The site on this GDP-mannose pyrophosphatase, from a Saprospiraceae bacterium, poses an awkward chemical problem: a few hydrophobic side chains sit among many acidic and basic ones. A binder has to cover the greasy parts while compensating any polar groups it takes away from water.

Target sequence: MSTEEDTNASVIKPWDLVRSESGPDLPLFEVELRHMKNPRNQSLLKAVVLKCADTVNVVALTPAKALILVDQFRFGINEVISELPAGLIDDGEEPLEAAKRELLEETGYVADRWIYAGSSYLNPAYVNNKCHHYLALNAVRISDPKLDSTEDVSVRIINDFTAQGLFEQDVIIDAIGVAALSKIRSHLPPSQ

The starting binder is a 64-residue helical minibinder: SPDLEDLAVTAFYLLELDPDMSEDEAIELFAERFGLSEEDKEELRRRLRAFRERVRRRRRRRRQ

The predicted pose of the binder on its target:
Amino acid sequence: MSTEEDTNASVIKPWDLVRSESGPDLPLFEVELRHMKNPRNQSLLKAVVLKCADTVNVVALTPAKALILVDQFRFGINEVISELPAGLIDDGEEPLEAAKRELLEETGYVADRWIYAGSSYLNPAYVNNKCHHYLALNAVRISDPKLDSTEDVSVRIINDFTAQGLFEQDVIIDAIGVAALSKIRSHLPPSQ
Amino acid sequence: SPDLEDLAVTAFYLLELDPDMSEDEAIELFAERFGLSEEDKEELRRRLRAFRERVRRRRRRRRQ
């Protein structure tokens, strides 16, 4: 049980940043080109880093334990899929504030209890942002969704939610959604 | 029981999304949906106003 794997000691060392420069100007993220020196052999590598704001996503449950999802078209795979309500954290906004705002904006739902379930990196190989995961309890619909002009989102309700059932049925197929469901499980009754 | 701070933050965003809604209308809507007592409604109003002020100050600093 208390096997201490040496998780704090690694033979791998950080590479040295020699210099950085801006990459192409893109709408969604800032591109940084980092000239890195390999500590093993001193060779140089031009690494690409995509910089964007952190995000939030929300596992929102109604009093009846139904899960609130949104359907939207995803450009990267050219398909409509179901996802947890999610969005970027605005400048100056706290992650919990963003989570409340995104749930309201995309679904019209409001929850009366919020639990932070940790964060996950989107893709640390070349993207520097995290998604912050929240469990929102006793969510009720208070308004229609209020979408901006760049969005087309519809609400989808999954009755009789269990995390295991969603995994088995492939209802959630994006990695960040799977991570959120995995992280909120310790905050749910064992039967969910 | 409902966390009044969580509701206040969300009420703030509801008011930003619906410019025709008054503060009192938002409070009554939340009171109906979450079964708030008159004491809870008054506390919600206080927390909503406090959060609005925090956001207003935060937004002023960003412009400077």

All structures here are computer models, and the outcomes are predicted from them, not measured. Each mutant is built on the best design so far, the incumbent. Substitutions always refer to the binder.

## Mutant 1

Leu7Ala + Phe30Tyr + Arg58Ile is expected to be a weaker binder than the starting design. Ala7 no longer reaches target Asp112, and Tyr30 only grazes the surface where phenylalanine packed against target Val110 and Ile142. Ile58 still touches target Gly92 but loses arginine's hydrogen bond to that backbone and its salt bridge to target Glu97. Any of these losses could matter.

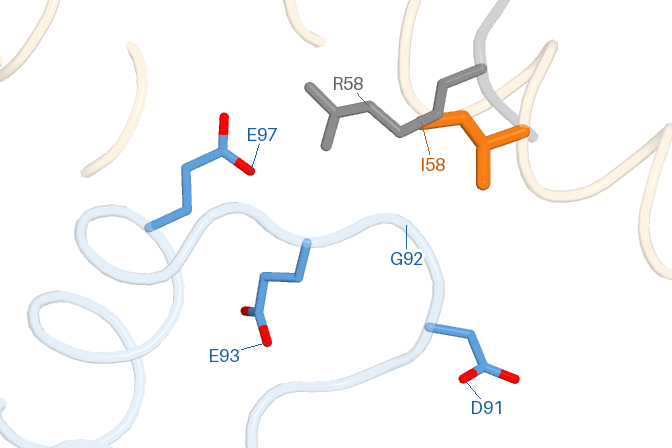
Arg58Ile near target Gly92 and Glu97, with the old side chain in gray, the new one in orange and target residues in blue. Throughout, dashed lines are the polar contacts of just the one model drawn; a bond that most other predictions lack is treated as absent in the text.

## Mutant 2

Leu7Ile + Leu14Ile + Phe30Met scores about level with the incumbent, so it is not kept. Ile7 retains target Asp112, position 14 moves from target Leu104 to Ile142, and Met30 holds Ile142 while losing Val110. All three stay hydrophobic, which may explain the tolerance.

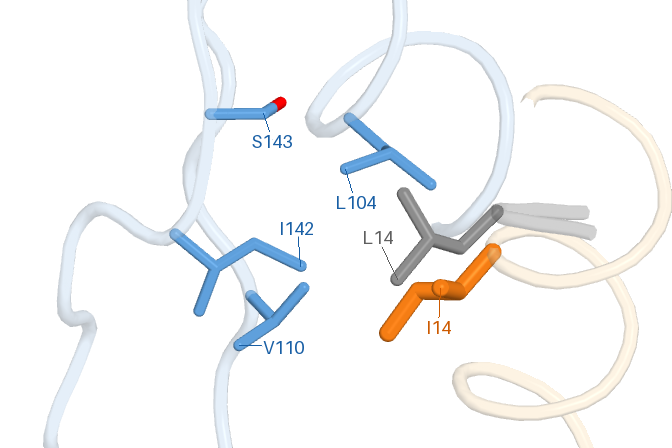
Leu14Ile with target Leu104, Val110 and Ile142.

## Mutant 3

With Glu16Arg, predicted binding is essentially unchanged, and the incumbent stays. The glutamate in helix 1 has no stable target contact. Arginine puts a positive charge near target Arg101, apparently at little cost.

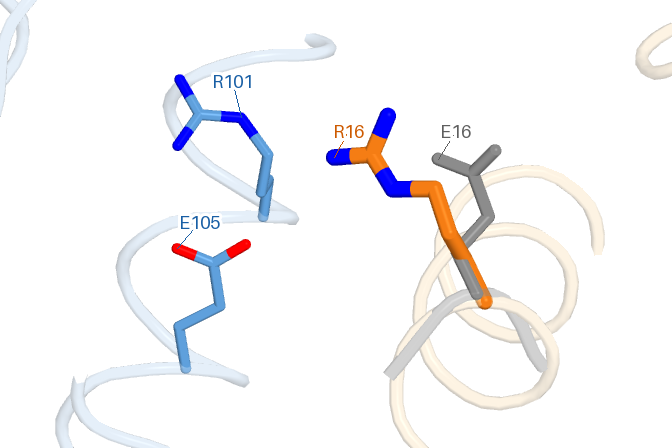
Glu16Arg beside target Arg101 and Glu105.

## Mutant 4

Arg58Gln alone scores far below the incumbent. Glutamine, shorter and neutral, merely brushes target Gly92, losing both the backbone hydrogen bond and the salt bridge to target Glu97. As in mutant 1, binder Arg54 pairs with Glu97 instead, without rescuing the design. Arginine's reach and charge seem important at this spot in helix 3.

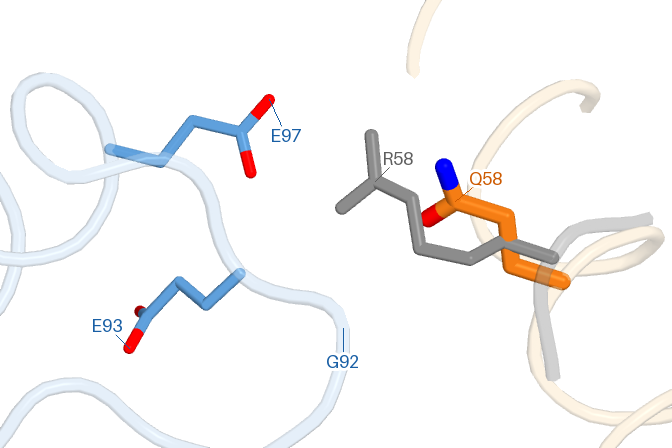
Arg58Gln with target Gly92, Glu93 and Glu97.

## Mutant 5

Tyr13Phe + Leu36Met + Arg52Met scores much the same as the incumbent and is set aside. Phe13 gives up the hydrogen bond to target Glu93 but still lies against target Glu97 and Arg101, suggesting the hydroxyl is dispensable. Positions 36 and 52 make no lasting target contact before or after.

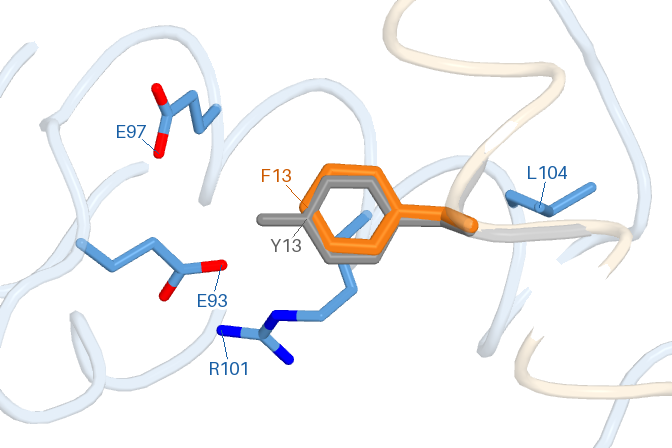
Tyr13Phe with target Glu93, Glu97 and Arg101.

## Mutant 6

Asp6Asn is expected to be a stronger binder and becomes the incumbent. The aspartate in helix 1 forms a salt bridge with target Lys100 and packs against Trp114. Asparagine keeps that packing, hydrogen-bonds to Lys100, and adds packing and a backbone hydrogen bond with target Asp112. The likely advantage is that an amide can donate hydrogen bonds as well as accept them, and brings no negative charge near Asp112.

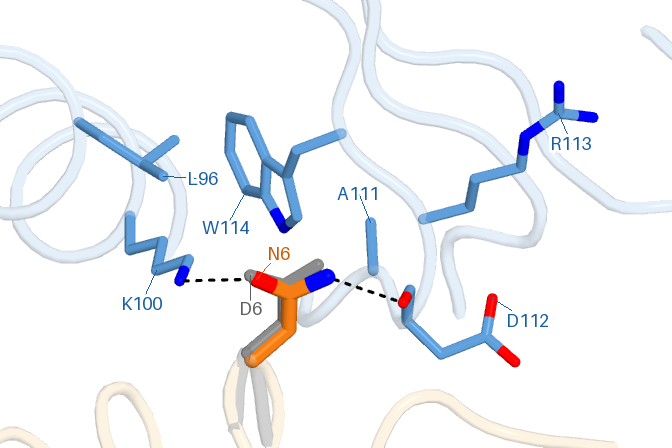
Asp6Asn among target Lys100, Asp112 and Trp114.

## Mutant 7

Phe51Arg scores far below the new incumbent. The ring in helix 3 rests on target Glu97, and arginine forms a salt bridge there instead. Elsewhere, binder Pro2 and Asn6 lose target Asp112, though Asn6 finds other hydrogen bonds. Perhaps the ring helps position the binder in a way an ion pair cannot.

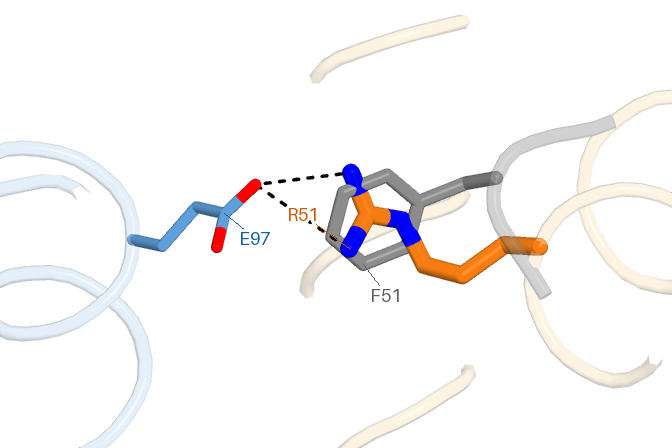
Phe51Arg next to target Glu97.

## Mutant 8

Tyr13Asp + Phe30Ile + Arg33His is expected to be a much weaker binder. Asp13 keeps target Arg101 but loses Glu93 and Glu97, acidic neighbors that may repel it. In helix 2, Ile30 loses target Val110 and hardly reaches Ile142, while His33 lacks arginine's hydrogen bond to the target Arg141 backbone. The blame cannot be divided among them.

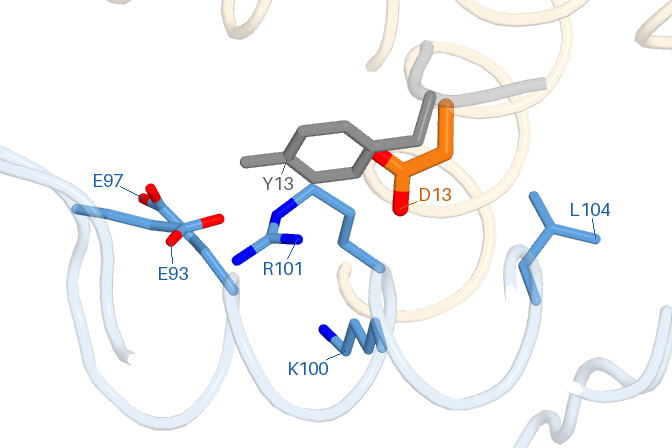
Tyr13Asp with target Glu93, Glu97 and Arg101.

## Mutant 9

Glu5Gln + Val9Tyr + Tyr13His also lands far below the incumbent. Gln5 loses a marginal contact with target Lys100, and Tyr9 only skims that lysine, where valine packed against it. His13 retains just target Arg101. Binder Asn6 and Thr10 also lose packing, so helix 1 may sit less snugly overall.

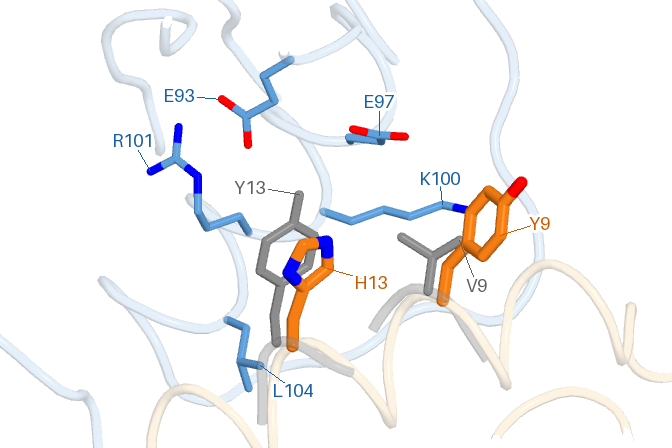
Tyr13His and Val9Tyr near target Glu97, Lys100 and Arg101.

## Mutant 10

Tyr13Phe + Leu17Met + Arg54Lys scores above the incumbent, and all three carry forward. Phe13 packs as in mutant 5. Met17 preserves leucine's contacts with target Leu104, Glu105 and Lys146, and its backbone gains a hydrogen bond to Lys146. Lys54 lightly touches target Glu97, where arginine had no stable contact. Flexible methionine may fit better, but no mutant tests it alone.

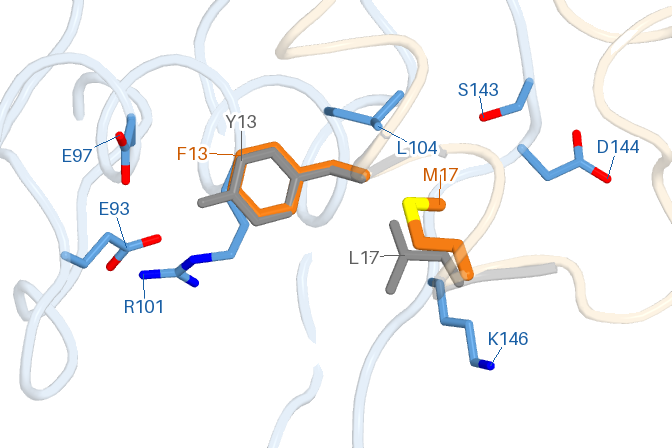
Leu17Met and Tyr13Phe with target Glu97, Arg101, Leu104 and Lys146.

## Mutant 11

Asp3Asn + Ala8Gly + Thr10Ser is expected to be a stronger binder and takes over as incumbent. Position 3 just grazes target Asp112 either way, position 8 has no stable contact, and Ser10 keeps target Val110 while losing Leu104. These contacts do not explain the gain, though removing another negative charge near Asp112 could help.

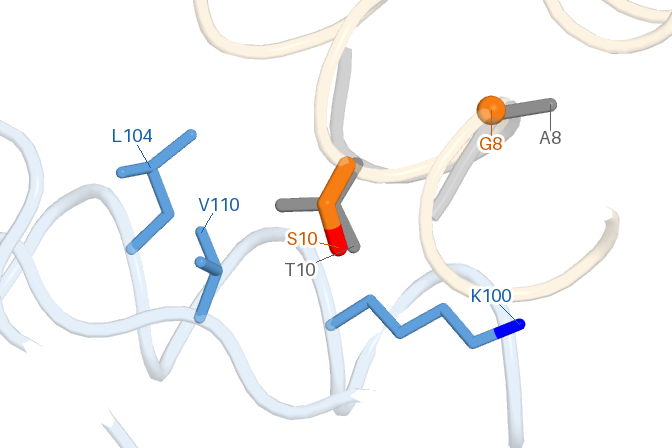
Thr10Ser and Ala8Gly with target Lys100, Leu104 and Val110.

## Mutant 12

Pro2Met + Leu7Ala + Phe13Gln scores below the incumbent. Met2 maintains proline's contact with target Asp112, but Ala7 loses its own, as does binder Asn6. Gln13 trades ring packing on target Glu97 for hydrogen bonds to the Glu97 and Arg101 backbone. Leu7Ala has now appeared in two lower-scoring mutants, which is suggestive, although it is never isolated.

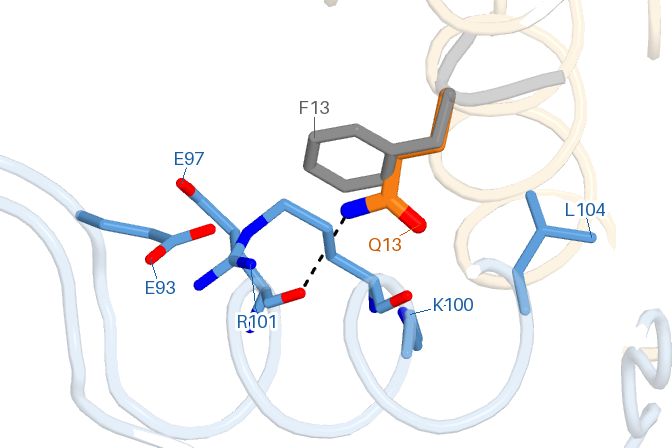
Phe13Gln with target Glu97, Lys100 and Arg101.

## Mutant 13

Glu16Arg, on this newer background, leaves predicted binding about where it was and is not adopted. Again a side chain without a stable contact becomes a positive charge near target Arg101. This position seems fairly indifferent to charge.

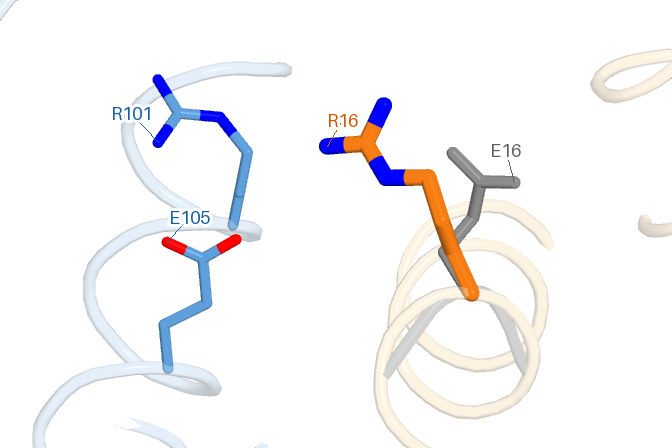
Glu16Arg near target Arg101 and Glu105.

## Mutant 14

Phe34Pro is expected to be a far weaker binder. Phenylalanine covers target Val110, Ala111, Asp112 and Val140, and proline holds none of them. Binder Arg33 also loses its hydrogen bond to the target Arg141 backbone. Proline has no amide hydrogen and may distort helix 2, so both lost packing and altered backbone shape could contribute.

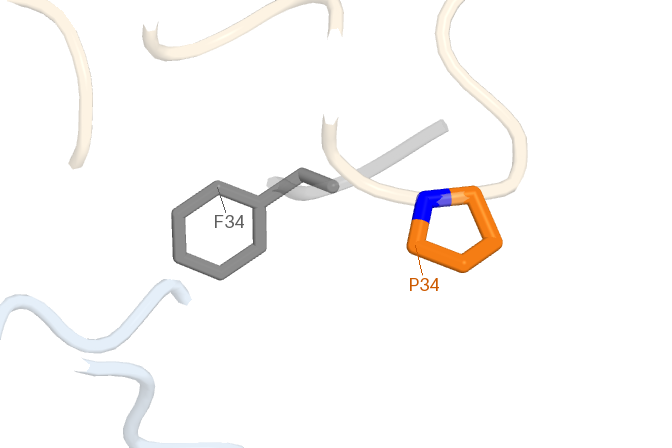
Phe34Pro, with the old binder laid onto the new pose and no target residue close enough to draw.

## Mutant 15

Phe13Thr scores about even with the incumbent, which stays. Threonine loses target Glu97, keeps Arg101 and picks up Leu104. A ring therefore appears unnecessary here, a reason for caution in blaming position 13 alone for mutants 8, 9 and 12.

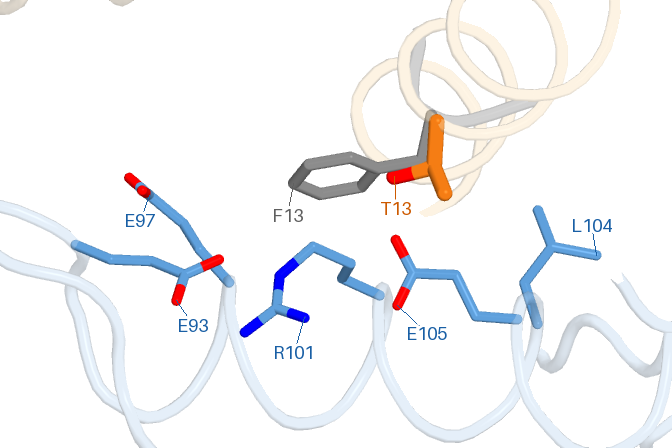
Phe13Thr with target Glu97, Arg101 and Leu104.

## What this target wants

The best design is mutant 11, carrying Asp3Asn + Asp6Asn + Ala8Gly + Thr10Ser + Tyr13Phe + Leu17Met + Arg54Lys. It scores far above the start, with a confidently modeled interface.

Final sequence: SPNLENLGVSAFFLLEMDPDMSEDEAIELFAERFGLSEEDKEELRRRLRAFREKVRRRRRRRRQ

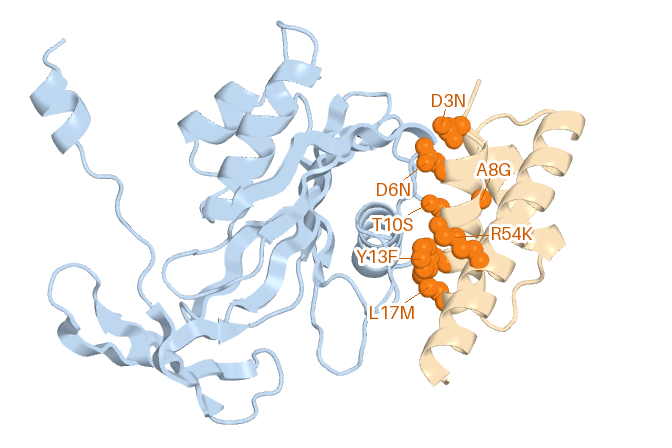
The final complex, with the target in pale blue, the binder in pale orange and side chains that differ from the start as orange spheres.

The predictions favor hydrophobic cover for target Val110, Val140 and Ile142, supplied by binder Leu14, Leu29, Phe30 and Phe34. At binder position 6, between target Lys100 and Asp112, they prefer a neutral amide to an acid. Near target Gly92 and Glu97, they favor the long, basic Arg58 alongside the aromatic Phe51.

Evidence from combined substitutions is softer. It supports leucine or isoleucine at binder position 7, Met17 against target Leu104 and Lys146, and Lys54, which bridges to target Glu94 and Glu97 in the final model. Binder position 13 accepts tyrosine, phenylalanine or threonine, and position 16 takes either charge.

The changes to avoid, on these predictions, are replacing Arg58 with a shorter neutral residue, putting proline at 34, and trading Phe51 for arginine, even though that creates a salt bridge.